# Mutating a minibinder against an archaeal polymerase/histidinol phosphatase domain protein

The target is an archaeal polymerase/histidinol phosphatase N-terminal domain-containing protein, or possibly one domain of it.

Target sequence: MRALRPLKIDLHVHTRFSRDSKTTLEDVILYAKMRKLDGVAITDHDTVEGAEALSREDTGLIIIPGIEVSTRRGHILGLNVTTPIPKGLDPAEAVDRIHEAGGISVAAHPLAVYKGGLSMRSLSALKLDAVEVVNSSVLPFSLLTFLNRRLSRKLGLPQTGGSDSHVPEAIGLAYTIIYAESDVDDIIESIRKGATVPEGEPIPFRLRLKKLREG

Starting minibinder, 73 residues: DDDDDDDDDDDDSDFARMLAAFLRFVKQLRKLLKDDDDDFDDDDPDLDEFYKELRIFEFLVKYFISKGINILF

Folding the sequences together gives this model.
Amino acid sequence: MRALRPLKIDLHVHTRFSRDSKTTLEDVILYAKMRKLDGVAITDHDTVEGAEALSREDTGLIIIPGIEVSTRRGHILGLNVTTPIPKGLDPAEAVDRIHEAGGISVAAHPLAVYKGGLSMRSLSALKLDAVEVVNSSVLPFSLLTFLNRRLSRKLGLPQTGGSDSHVPEAIGLAYTIIYAESDVDDIIESIRKGATVPEGEPIPFRLRLKKLREG
Amino acid sequence: DDDDDDDDDDDDSDFARMLAAFLRFVKQLRKLLKDDDDDFDDDDPDLDEFYKELRIFEFLVKYFISKGINILF
Repeated sequence: MRALRPLKIDLHVHTRFSRDSKTTLEDVILYAKMRKLDGVAITDHDTVEGAEALSREDTGLIIIPGIEVSTRRGHILGLNVTTPIPKGLDPAEAVDRIHEAGGISVAAHPLAVYKGGLSMRSLSALKLDAVEVVNSSVLPFSLLTFLNRRLSRKLGLPQTGGSDSHVPEAIGLAYTIIYAESDVDDIIESIRKGATVPEGEPIPFRLRLKKLREG
Repeated sequence: DDDDDDDDDDDDSDFARMLAAFLRFVKQLRKLLKDDDDDFDDDDPDLDEFYKELRIFEFLVKYFISKGINILF
């Protein structure tokens, strides 16, 4: 059996299409290449427009269309989602909508309830495809990463990583190594199968202050 | 956890509510870490380092909240 090429993809990136990020699409391309990523998932809050806009560009990167859905109980990433999903749904309905759109559902930074992470109780009732265990924006980073790795193993779910970047400099601080061919459909299937290794580091405190000043 | 007896809010207490929510989150993390304590083995991360990280995190958030700065959100 031949080993697939490891792809380095930041699965959680916000752009200026999120109200709390000013990162331009040009910034995404520049910083993803500088970090030597193979791709990014664009997961703006409650919109697919950022991913749609970036997909029209000749980037040289794998662009995974996505959305971070704000449910009644917290955030869920939809990866490979190109159609809008309303905010404010029950989490189970949001998961169903992501799957109906042909995407996969990932619990975004669970246990970090202060930033919209799903609680353990909410997670156990959902048919999620993966758990984001490494997220550069969470505090406390090491403890939450440890707890979420244990949570994902307890649930029997694949693990992902992403920066949750809202400033350009944070792009690629966390990512997922995905063993797949370079097309989006194969990448999504490899995540479903757990052929992933999340890695990353926390956002430096200076970048957190930059985000607060810029809004 | 019954929320009926916490609904008096006549004071100017957005700060107080934020601090209380933060302290509940820290308490939750301590509980999760304590519940996993007996399952640690030699290959697990140093438990003392997690408790240290949590103390530093609690101090920093309290400090910045006292300055009107929410580094969490």

The site centres on the target's L139 and P140 and the following helix, which begins at F141 and presents L143, F146, L147 and R150. The L111 to Y114 loop and the helix carrying F205 extend this largely hydrophobic surface. Below, residues numbered above 100 are the target's, and the rest are the binder's.

All structures and outcomes here are computed predictions, untested by experiment.

## Y51->Q

The predicted result against the starting design is a tie. Neither tyrosine nor glutamine makes a lasting target contact from this spot in binder helix 3, which probably explains it. Y51 stays.

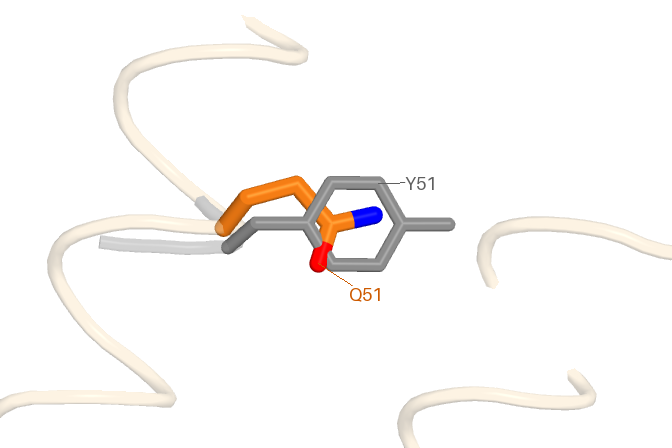
Y51->Q, with no target residue near enough to draw; close-ups show old side chains in gray, new ones in orange and target residues in blue. Throughout, dashed lines are the polar contacts of just the one model drawn; the text goes by what most predictions agree on, which may be fewer bonds.

## F64->N

This mutation weakens predicted binding. F64, in helix 3, rests against the target's F205, and the smaller, polar asparagine lets go. New contacts elsewhere, including Q28 with L111, apparently cannot make up for the lost aromatic packing.

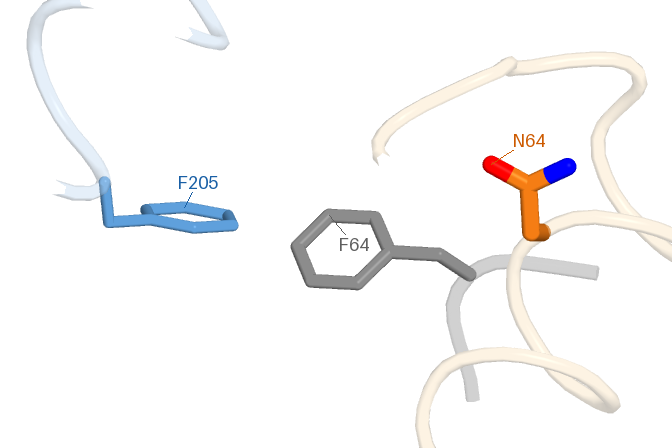
F64->N beside target residue F205.

## E53->H/F57->I

Modelled affinity is far lower than for the best design so far. In helix 3, E53 hydrogen-bonds to the backbone of F141, S142 and L143, while F57 covers L139 and P140. The candidate cannot be placed reliably on the target, and the effects of its mutations cannot be separated.

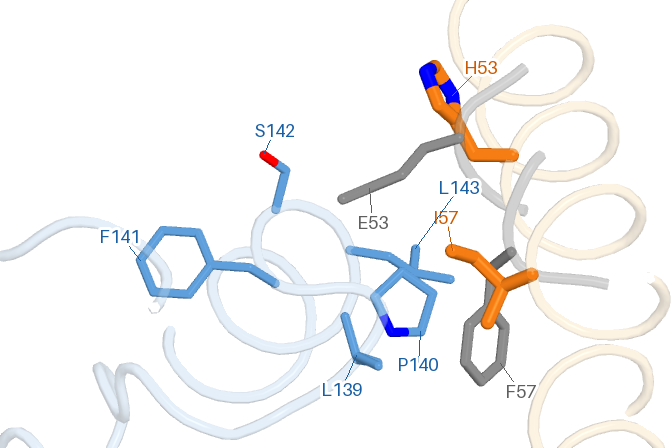
E53->H/F57->I with target residues L139 to L143.

## L54->N

Against the best design so far, the prediction is far worse. L54 normally meets L143 from helix 3, and with asparagine no dependable binding arrangement emerges. A likely reason is the cost of stripping water from an amide to set it against a hydrocarbon side chain.

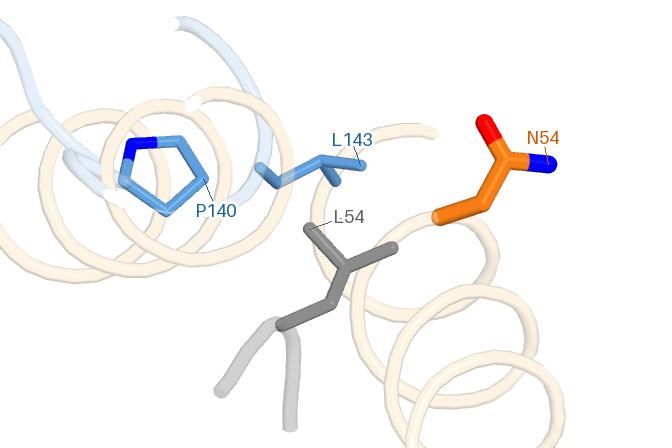
L54->N with target residues P140 and L143.

## F50->V

Valine here makes the binder less potent in the prediction. F50, in helix 3, spans S142, L143 and F146, whereas valine reaches only L143. It seems too short for this patch, and its beta branching is also less suited to a helix.

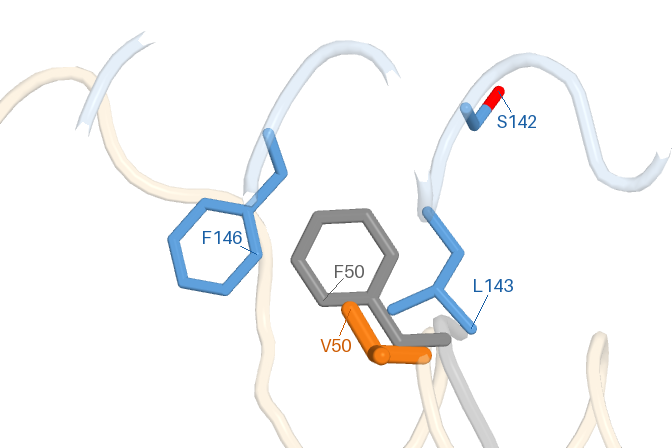
F50->V with target residues S142, L143 and F146.

## E53->P

This candidate's computed affinity falls below that of the best design so far. Proline keeps none of the glutamate's contacts, and L29 and L33 also come away from L143. Its side chain cannot hydrogen-bond to the target backbone, and it may distort helix 3 as well.

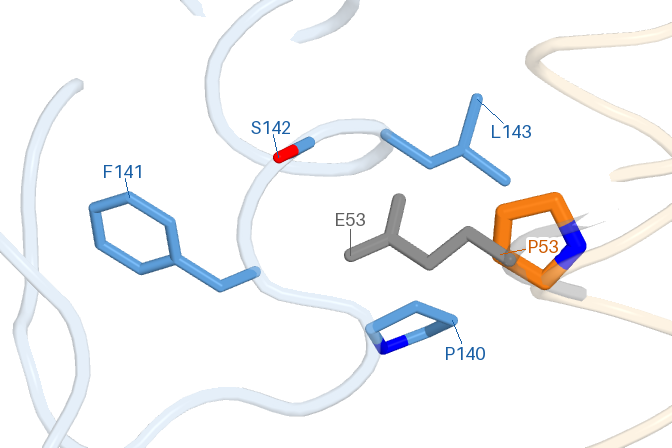
E53->P with target residues P140 to L143.

## D36->H

The prediction puts this level with the best design so far. D36, in helix 2, lies against R150. Histidine adds a hydrogen bond to that arginine and reaches F146, so the contacts don't explain the lack of gain. The starting design remains the reference.

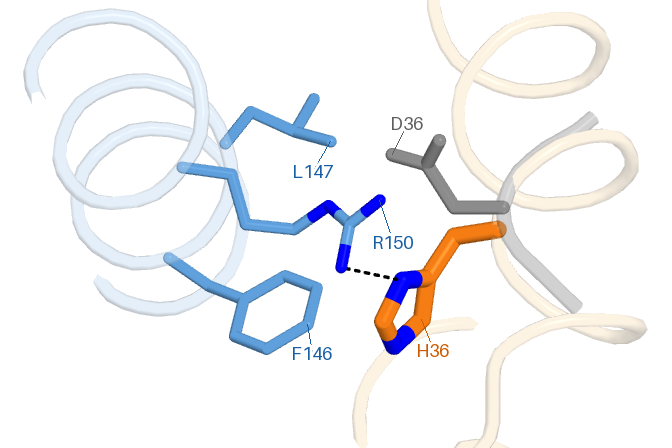
D36->H with target residues F146, L147 and R150.

## D41->E/F50->L

Together these mutations strengthen predicted binding. Loop residue D41 has no stable partner on the target, but the longer glutamate forms a salt bridge with R153. Leucine at 50 still spans S142, L143 and F146, unlike valine, and L33 and D44 also pick up F146. The new charge pair is a plausible contributor, though neither mutation is tested alone. Both are carried forward.

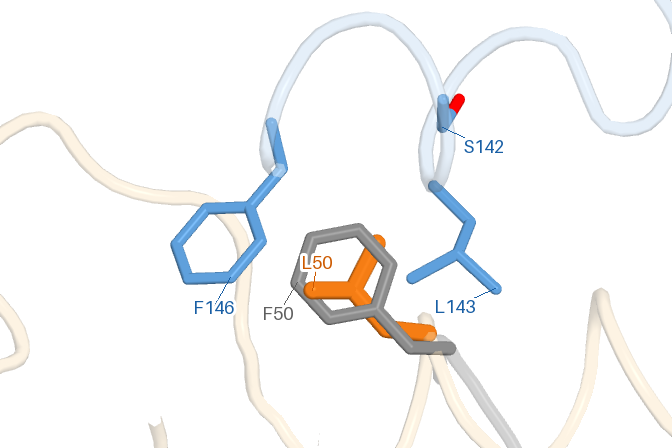
F50->L with target residues S142, L143 and F146.

## D36->A

Modelled affinity rises above that of the best design so far. Alanine keeps the R150 contact and adds F146. Histidine also reaches F146, without benefit in the starting design, so the advantage may lie in alanine's small size and strong preference for helices. A36 is kept.

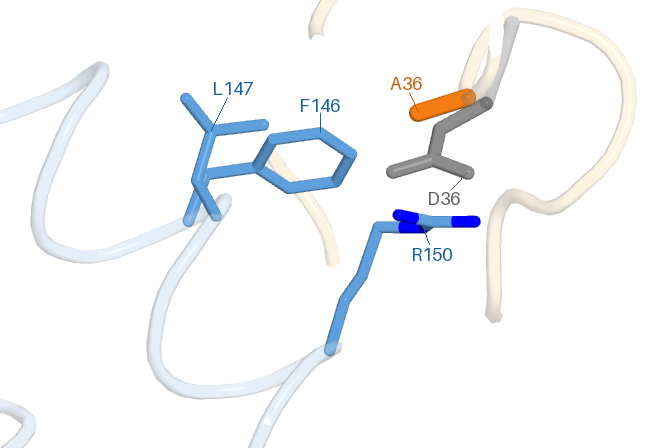
D36->A with target residues F146, L147 and R150.

## E53->Q/L54->Y/F64->Y

The predicted result is far worse than the best design so far. The tyrosines still meet L143 and F205, respectively, but Q53 only grazes S142 and L143, and the backbone hydrogen bonds from this position disappear. Losing the carboxylate is the obvious suspect, although either tyrosine could contribute.

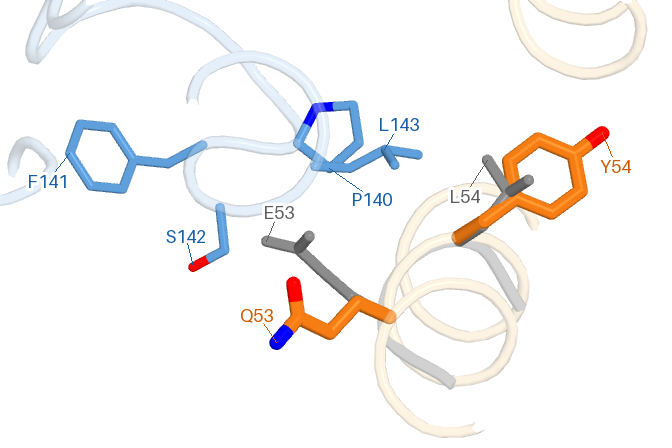
E53->Q/L54->Y with target residues P140 to L143.

## F25->V/L32->A

These helix 2 mutations leave the binder with weaker predicted binding. In the best design so far, F25 covers A112, V113 and Y114, and L32 touches L111, M120 and L147. Valine merely brushes V113, and alanine retains only L147. The combined loss of hydrophobic coverage is the likely cause.

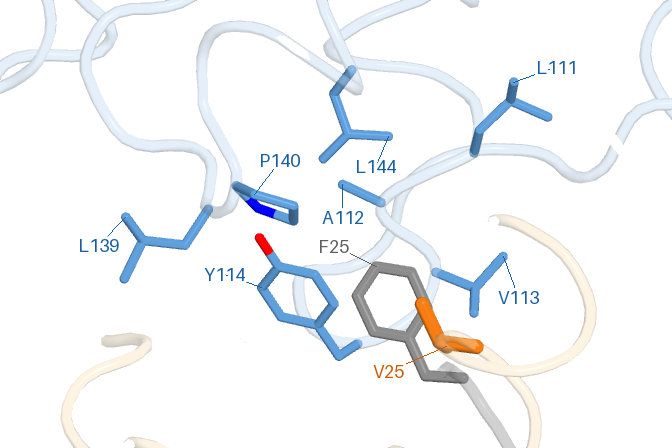
F25->V with target residues L111 to Y114, L139, P140 and L144.

## D35->T/D39->E/D44->M

Computed affinity looks much the same as for the best design so far. Position 35, in helix 2, stays at the fringe of R150. In the loop, E39 keeps the R150 salt bridge and adds K154, and E41 also pairs with R150. M44, however, gives up the aspartate's bridge to R153 and most of its F146 contact. Gains and losses may cancel, and none of these mutations is kept.

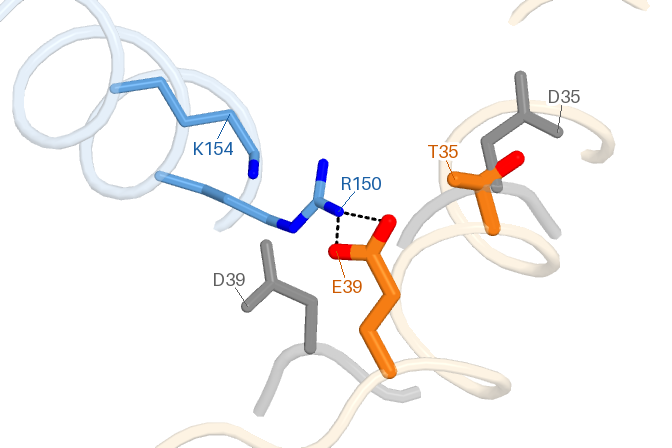
D35->T/D39->E with target residues R150 and K154.

## F57->V

Compared with the best design so far, the prediction is essentially unchanged. Valine still sits on L139 and P140, while F22 and F25 gain contacts elsewhere. An aromatic ring seems unnecessary at 57, but with no improvement, F57 stays.

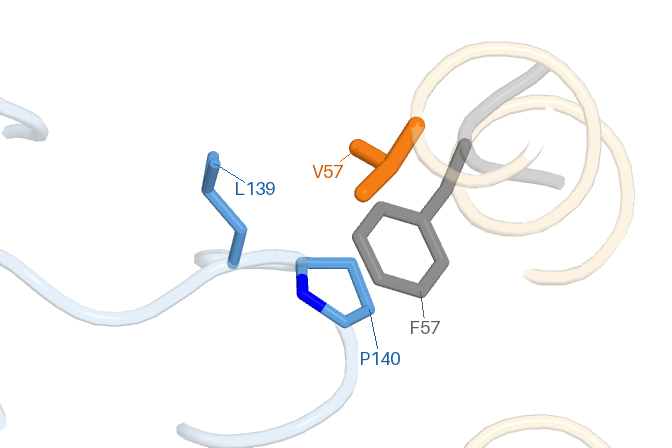
F57->V with target residues L139 and P140.

## E53->S

Serine makes the binder less potent in the prediction. It only skims P140 and L143 and loses the backbone hydrogen bonds, while L50 slips off S142. Though polar, it probably lacks the reach and charge to stand in for glutamate.

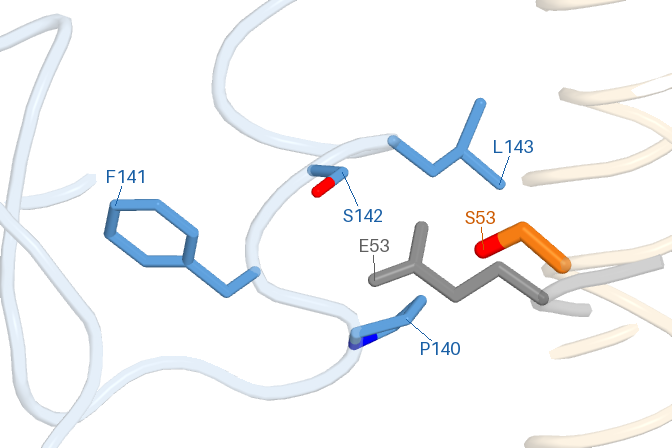
E53->S with target residues P140 to L143.

## L29->Q

Expected affinity is lower than for the best design so far. From helix 2, L29 nestles against P140 and L143, while glutamine holds on to L143 alone. A polar amide appears poorly matched to this nonpolar patch.

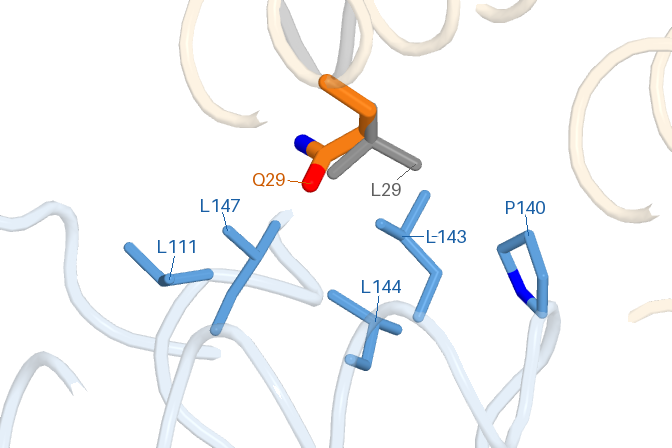
L29->Q with target residues L111, P140, L143, L144 and L147.

## E53->L/F57->I/I71->Q

The computed result is far worse than the best design so far. The original residues supply E53's backbone hydrogen bonds, F57's contact with L139 and P140, and loop residue I71's contact with F205. The candidate has no trustworthy bound position, so its contacts cannot be read. Leucine's inability to make those hydrogen bonds may matter, but the other mutations could share the blame.

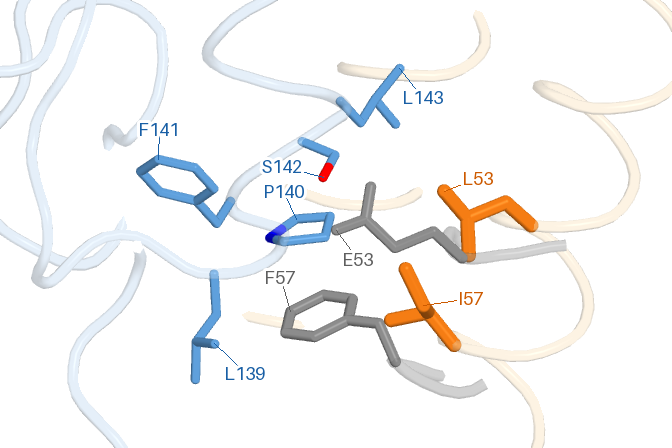
E53->L/F57->I with target residues L139 to L143.

## Q28->M/D39->S/F73->I

This combination strengthens predicted binding. In helix 2, Q28 hardly reaches V113, whereas methionine settles against L111. At the C terminus, F73's glancing contacts with Y114, R208 and K211 give way to isoleucine resting on L212. S39 loses the R150 salt bridge, but E41 takes it up, and L47 gains F146. Better hydrophobic packing may explain the gain, though no single mutation can be credited. All are kept.

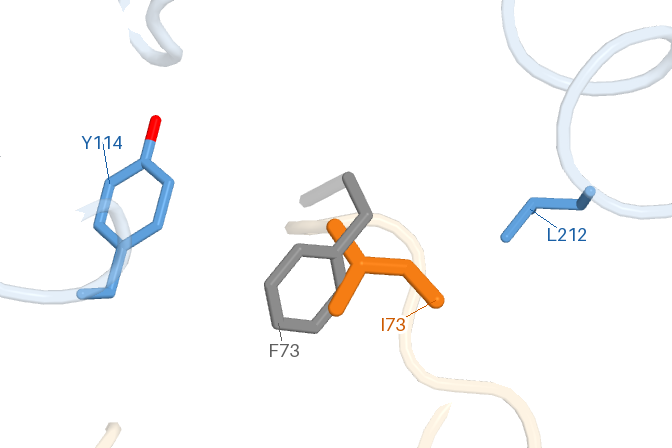
F73->I with target residues Y114 and L212.

## Q28->M/D36->A/D39->S/D41->E/F50->L/F73->I

These accumulated mutations give the best design overall. It is predicted to be far better than the start, with a confidently modelled interface.

Final sequence: DDDDDDDDDDDDSDFARMLAAFLRFVKMLRKLLKDADDSFEDDDPDLDELYKELRIFEFLVKYFISKGINILI

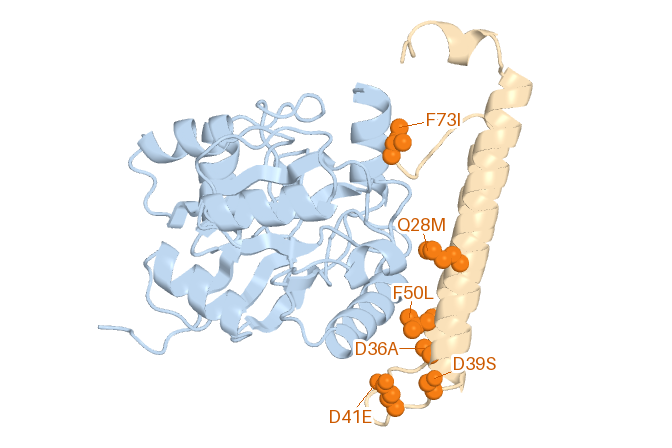
The whole final complex, with the target pale blue, the binder pale orange and side chains that differ from the start as orange spheres.

## What this target wants from a binder

The predictions favor glutamate at binder position 53, since every candidate replacing it fares worse. Its carboxylate probably caps the exposed backbone NH groups where the target helix begins, at F141 to L143.

Around that anchor, they favor hydrophobic side chains with enough reach: L29, L50 and L54 on L143, F25 on the A112 to Y114 stretch, L32 on L147, and F64 on F205. Position 57 accepts phenylalanine or valine. At the edges, alanine is preferred at 36. E41 near R150 and R153, M28 on L111 and I73 on L212 are supported only as parts of combinations.

The predictions argue against polar amides at 29, 54 and 64, valine at 50, and shrinking 25 and 32 together. Adding contacts is no guarantee either, as histidine at 36 gains a hydrogen bond without any computed benefit.